# Reshaping a minibinder against a Mycoplasmatota phosphoesterase

The target was a phosphoesterase from Mycoplasmatota.

Target sequence: MTTFIILSDNHGDLQVISDILSSEKYDIAIHLGDYLCESSFMKKHFDFYVAGNNDFDFNAKESYELEIEGLRISLQHGHLIGSYEQLEDVNFMFNYANKYKIDILMFGHTHTPLLFTNKSVTLINPGSTSLPRFGSKSGYVLLTLNEKMIVNLERKTLVRR

Starting binder: MTVAERLREMYQRLFDASGEKGTVEVSREPLPDGRAVYHVAFLDEDGEELFVIDVYTDPDGQPEDWRLKNVPLN

Predicted starting complex, target first:
């Protein structure tokens, strides 16, 4: 059983990252890009992080492909997958994931949350911790997997300070 | 349209787009603080529940949180 905490698009707000990570229990911390800070901070706080379109971090990867709990999980910011409109198109994203045999596709970039599954592909966009768009709220995602089961997939709005 | 009707139509379109031939049903449960949770059930052609998405709304009916539980993957 593995619990992930998944953040994206903090755009230089480091305190929000520290607040979120200290408030939750997890096994693996993931950041999906547009962190806009030193790589040393990212390496300290996250097990995996990817560079977004606004990150000029020569040491960062643009994607990860992981195998956890029998599932192939892809981590990408999203800017190299498609346009904002395409990233919000569930059919487009399912087709992308199927093409690359991805079971769980984690991405950001849009600053809007997307949590959906057809049981073959699961799409996870936590939205932005800091700069939500289109009336969405700042937040993050918790995911617990066990032997090819989503035990819990939960998007949480940040507690107002 | 009610929040429940908007959620049902939106999720039915997503369910259809995923290639599924089932239906989406939505029920509303009020919460003590003026919030609500909407249980969005995805049913197969035989009416069997495949999974549920719980959508939590603020007092104005705006979605703010989502939860899926116990969903087996292929």
């Amino acid at each position: 059983m593995t619990t992930f905490i998944i953040l994206s698009d903090n755009h230089g707000d480091l305190q929000v990252i520290s607040d979120i990570l200290s408030s939750e229990k997890y096994d693996i911390a993931i950041h999906l890009g547009d962190y806009l800070c030193e790589s040393s901070f990212m390496k300290k706080h996250f097990d995996f992080y990817v560079a977004g379109n606004n990150d000029f971090d020569f040491n960062a990867k643009e994607s990860y492909e992981l195998e956890i709990e029998g599932l192939r999980i892809s981590l990408q910011h999203g800017h190299l997958i498609g346009s904002y409109e395409q990233l919000e198109d569930v059919n487009f994203m399912f087709n992308y994931a199927n093409k690359y045999k991805i079971d769980i596709l984690m991405f950001g970039h849009t600053h809007t949350p997307l949590l959906f599954t057809n049981k073959s592909v699961t799409l996870i966009n936590p939205g932005s911790t800091s700069l939500p768009r289109f009336g969405s709220k700042s937040g993050y995602v918790l995911l617990t997997l066990n032997e090819k089961m989503i035990v819990n997939l939960e998007r949480k709005t940040l507690v107002r300070r | 349209m009610t929040v429940a009707e908007r959620l049902r139509e939106m999720y039915q379109r997503l369910f259809d787009a995923s290639g599924e031939k089932g239906t989406v049903e939505v029920s509303r449960e009020p919460l003590p603080d003026g919030r609500a949770v909407y249980h969005v059930a995805f049913l197969d052609e035989d009416g069997e529940e495949l999974f549920v998405i719980d959508v939590y709304t603020d007092p104005d009916g705006q979605p703010e949180d989502w939860r899926l539980k116990n969903v087996p993957l292929n």

Every structure and binding outcome here was computed from a model, not measured.

## Strand 4 and its neighbours

The first candidate carried L68→I + V71→S. Against the reference (the best design so far, here the starting binder), it lost heavily on predicted affinity. Both positions lay in binder strand 4 and kept their backbone hydrogen bonds, 68 with target L153 and 71 with target I150. I68 also still packed against L153, but the binder's tail, L73 and N74, lost its packing with target K119. Serine favors strands less than valine does and may have loosened the tail, though isoleucine's shape could also have mattered.

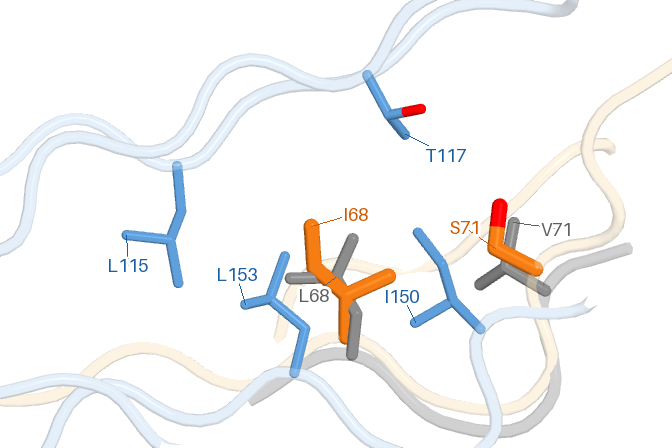
L68→I + V71→S near target L115, T117, I150 and L153, with old side chains gray, new ones orange and target residues blue. Dashes in these pictures mark polar contacts in a single prediction; the discussion ignores those that don't recur across predictions.

With D58→S + L73→I, predicted affinity diminished versus the reference. In a binder loop, D58 had formed a salt bridge with target K137, which neutral serine could not replace. In the tail, I73 kept target L71 and I150 and reached I104, but no longer rested against K119 or K148. Binder N74 also lost its hydrogen bond to target S120. Either mutation could have carried the cost.

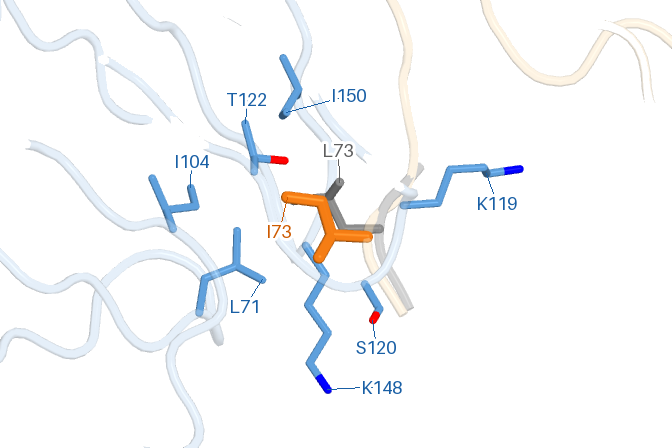
L73→I among target L71, I104, K119, K148 and I150.

Y11→V + P72→W was likely a large setback. Y11 in binder helix 1 had leaned on target F116, which the shorter valine only grazed, and binder I53 lost its packing there too. In strand 4, W72 settled against target M149, where proline had made only glancing contact. Uncovering the hydrophobic F116 ring plausibly cost more than the new contact returned.

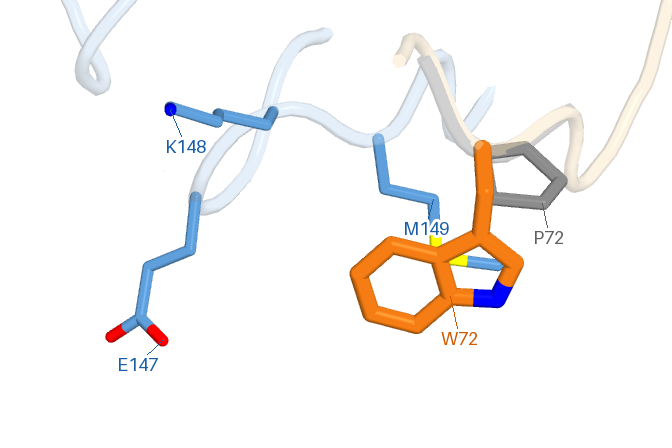
P72→W beside target E147, K148 and M149.

The F51→L + E64→K candidate lost to the reference on modelled affinity. L51 in strand 3 still touched target T117, and K64 in strand 4 kept the backbone hydrogen bond to target T157. However, the salt bridge between binder D58 and target K137 disappeared. A positive charge near K137 may have been unwelcome, although the smaller side chain at 51 could share the blame.

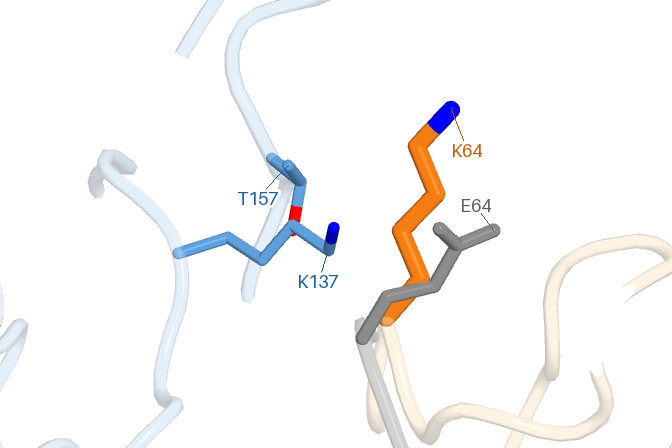
E64→K with target K137 and T157.

With K69→L + N70→M, predicted affinity stayed about level, and the reference was kept. In strand 4, L69 turned a faint contact with target N152 into packing. M70 retained the backbone bonds to target I150 and V151 while lying against M149 and V151. Elsewhere, binder D65 lost a hydrogen bond to target T157. The added hydrophobic contact apparently bought little overall.

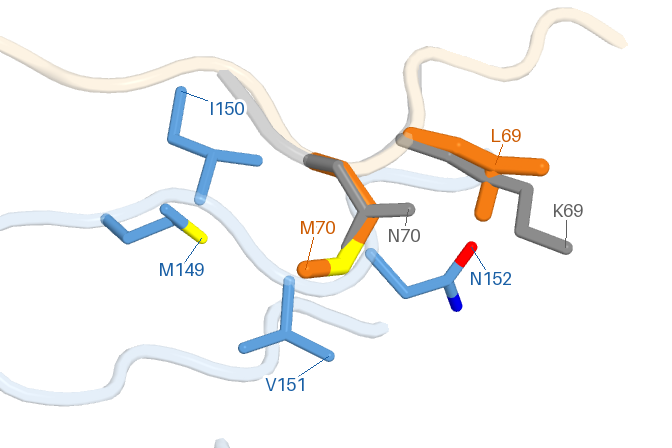
K69→L + N70→M along target M149, I150, V151 and N152.

## Helix 1, strand 3 and the tail

Y11→H + F51→I was predicted to be a setback. I51 kept target T117 and added K119, but histidine made no stable contact with the target, and binder I53 again came away from target F116. Both replacements of Y11 had therefore thinned the packing on F116. This suggested that tyrosine's reach and broad ring mattered, though neither replacement was tested alone.

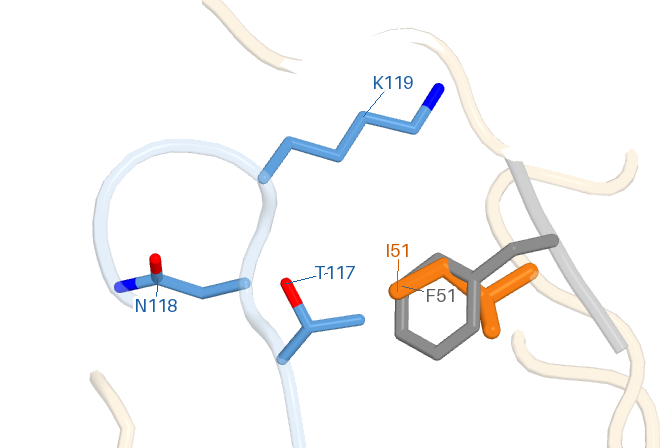
F51→I next to target T117, N118 and K119.

The L14→I + L73→M candidate fell below the reference on computed affinity. I14 in helix 1 touched target V90 and F116, as leucine had. M73 kept leucine's partners and extended to target D103, V121 and T122. The contacts did not explain the loss. Isoleucine's branching near the backbone may have suited the helix less well, or flexible methionine may have fitted the tail's site less snugly.

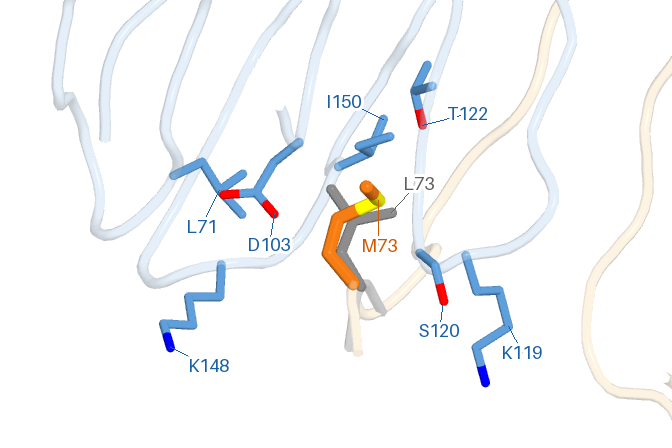
L73→M among target L71, D103, K119, T122, K148 and I150.

With L14→M + D33→N, predicted affinity improved, and this candidate became the reference. M14 lay against the same target V90 and F116, while binder F51 gained packing with target K119. Loop position 33 made no lasting target contact before or after. The likelier explanation was that unbranched methionine adapted better to the hydrophobic patch, but an indirect effect of N33 could not be excluded. Both mutations were carried forward.

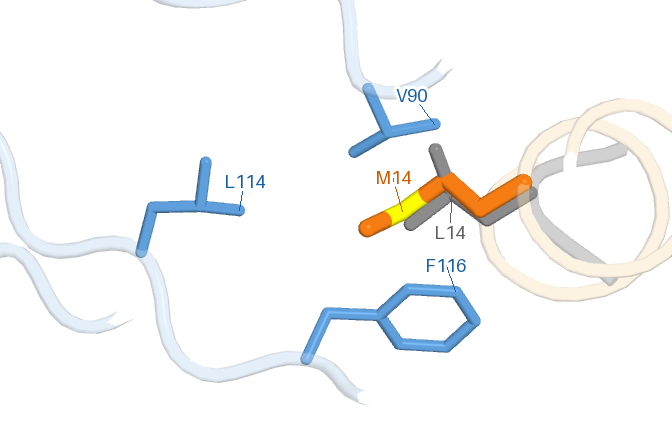
L14→M beside target V90, L114 and F116.

F51→K + L73→F was likely a severe setback. The complex could not be modelled with confidence, so no new contacts could be read. In the reference, F51 had packed against target T117 and K119, and L73 had nestled among target L71, K119, K148 and I150. Lysine at 51 might have been repelled by K119, and a rigid ring at 73 might have been too bulky.

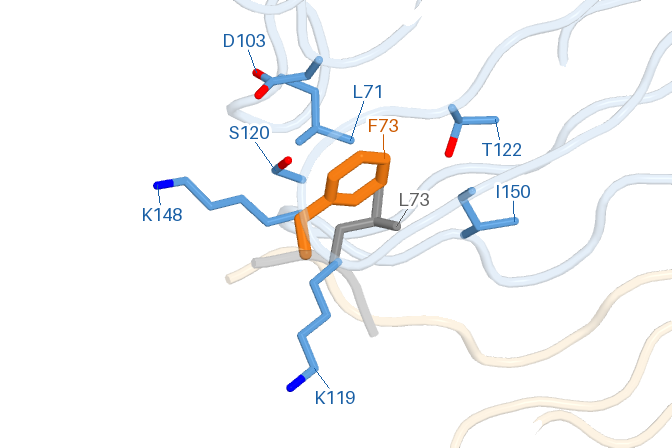
L73→F with target L71, K119, K148 and I150.

Against the reference, the M14→D + K69→A candidate lost on predicted affinity. D14 still contacted target V90 and F116, while position 69 stayed at the fringe of the interface. Binder F51 lost its packing with target K119, as did binder D65 with target R155. Aspartate was the more probable cause, since a carboxylate against nonpolar side chains gives up water without gaining a polar partner.

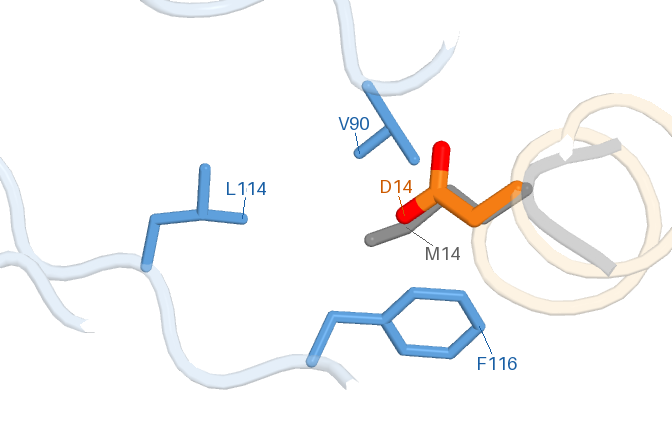
M14→D beside target V90, L114 and F116.

## The rim of the interface and the tail

With T2→D + P72→R, predicted affinity was roughly retained, and the reference did not change. Position 2, near the binder's amino terminus, had no persistent target contact in either form. R72 lay against target M149, as tryptophan had earlier, while binder Q62 lost a hydrogen bond to target G135 and binder D65 lost packing with target R155. Reaching M149 again came with no net gain.

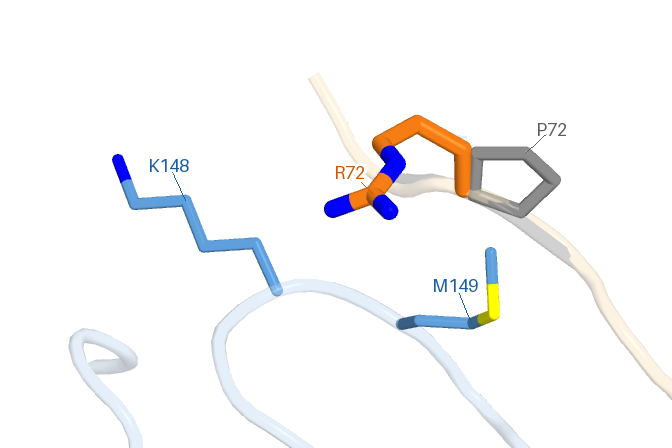
P72→R near target K148 and M149.

S18→E + F42→I was predicted to be a major setback. S18 in helix 1 had touched target F94 and N118; glutamate hydrogen-bonded to N118 but left F94. In strand 2, I42 lost the contact that phenylalanine had made with target F116. Binder I53 also left that ring, although binder M10 gained contact with it. The new hydrogen bond apparently could not offset the disturbed aromatic packing.

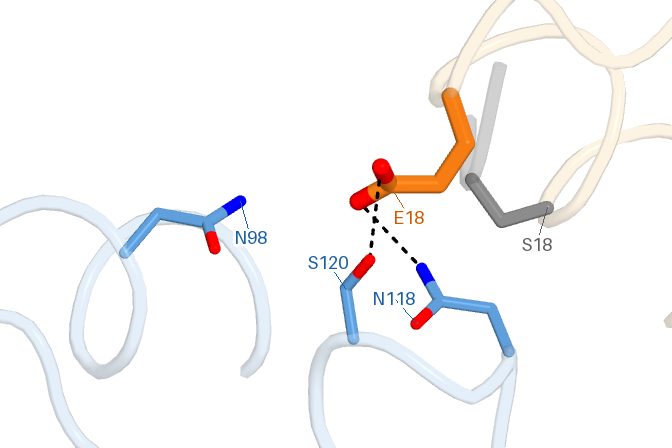
S18→E near target N98, N118 and S120, with the old binder laid onto the new pose.

The W66→Y + L73→E candidate trailed the reference on modelled affinity. Y66 in strand 4 kept its backbone bond and packing with target R155, but the smaller ring no longer reached target P113. E73 gave up all of leucine's contacts, including the backbone bond to target K148, and touched M149 instead. A charged side chain seemed poorly suited to the site lined by target L71 and I150.

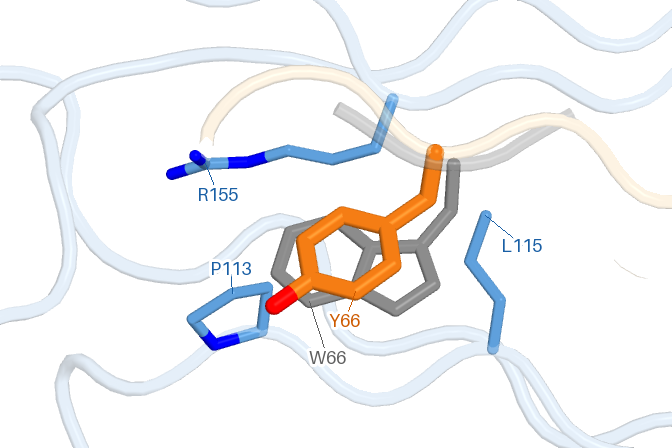
W66→Y with target P113, L115 and R155.

With S18→F + L73→A, expected affinity dropped below that of the reference. F18 kept target F94 and N118 and added F116. A73 still touched target L71 and I150 but no longer packed against K119 or K148, and binder N74 lost its hydrogen bond to target S120. An underfilled site at the tail may have outweighed any benefit of the added ring.

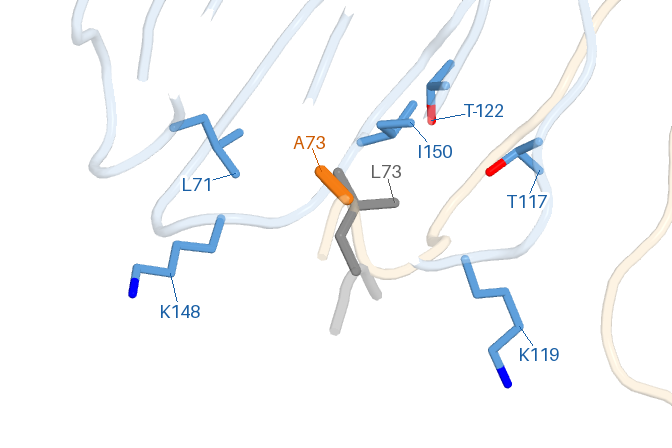
L73→A among target L71, K119, K148 and I150.

N70→S + L73→V was likely a large step backward. Both positions kept their backbone hydrogen bonds. Like alanine and isoleucine, however, V73 held target L71 and I150 without leucine's packing against K119 and K148. Farther along the interface, binder D65 lost packing with target R155 and K156. As in the first candidate, preserved backbone pairing was not enough to preserve predicted affinity.

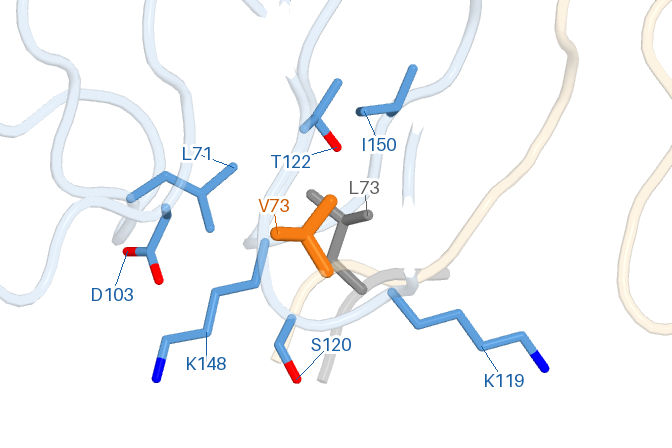
L73→V among target L71, K119, T122, K148 and I150.

## Helix 1 and its adjoining loop

The F15→W + E20→M candidate won on predicted affinity and became the reference. F15 in helix 1 had only brushed target F116, whereas tryptophan packed against both F116 and N118. In the loop, M20 also reached N118, where glutamate had found no regular partner. Binder A17 gained packing with target V90 and a backbone hydrogen bond to N91, and binder S18 gained one to target N118. A few contacts were lost, including that of binder I53 with target F116. The larger ring and the uncharged loop residue probably seated the helix more closely, though their shares could not be separated.

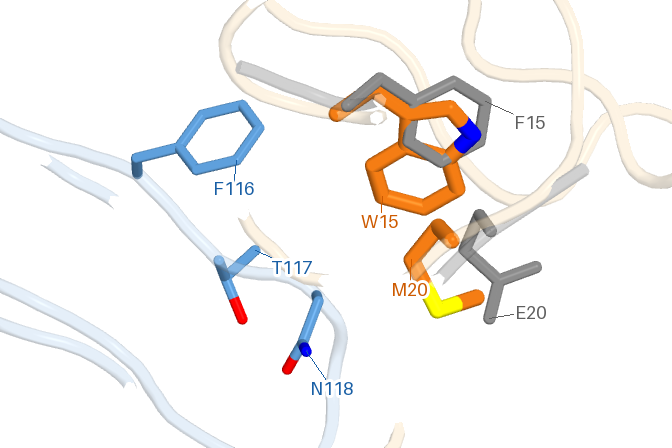
F15→W + E20→M beside target F116, T117 and N118.

## The whole interface

The best design carried L14→M + F15→W + E20→M + D33→N. It was predicted to bind far better than the starting binder, and its interface was modelled with confidence.

Final binder: MTVAERLREMYQRMWDASGMKGTVEVSREPLPNGRAVYHVAFLDEDGEELFVIDVYTDPDGQPEDWRLKNVPLN

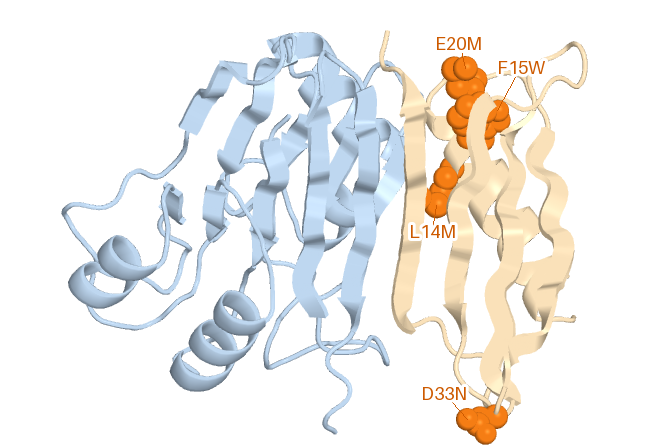
The final complex, with the target pale blue, the binder pale orange and side chains that differ from the start as orange spheres.

The predictions favored a binder that paired strand 4 with the target's strand through backbone bonds at positions 66, 68, 70 and 71. Complementary charges accompanied that pairing in the final model, with binder D58 and E64 meeting target K137 and binder R67 meeting target E154.

They also favored broad hydrophobic cover over target V90 and F116, supplied by aromatic residues at binder 11, 15 and 42 and a flexible methionine at 14. Small S18 and nonpolar M20 lay against target N118, and binder F51 covered target T117 and K119. In the tail, leucine remained the preferred residue at 73, with N74 hydrogen-bonded to target K119 and S120. Every candidate that replaced L73 fared worse.

Because mutations came in pairs, preferences at single positions remained inferences. With that limit, the predictions argued against smaller side chains at binder 11, 42 and 66, charges at 14, 18, 51 and 73, serine at 70 or 71, and removing the acidic residues near target K137. Extra packing from positions 69, 70 and 72 brought no evident benefit, whereas both predicted gains included a nonpolar mutation in helix 1 facing target F116.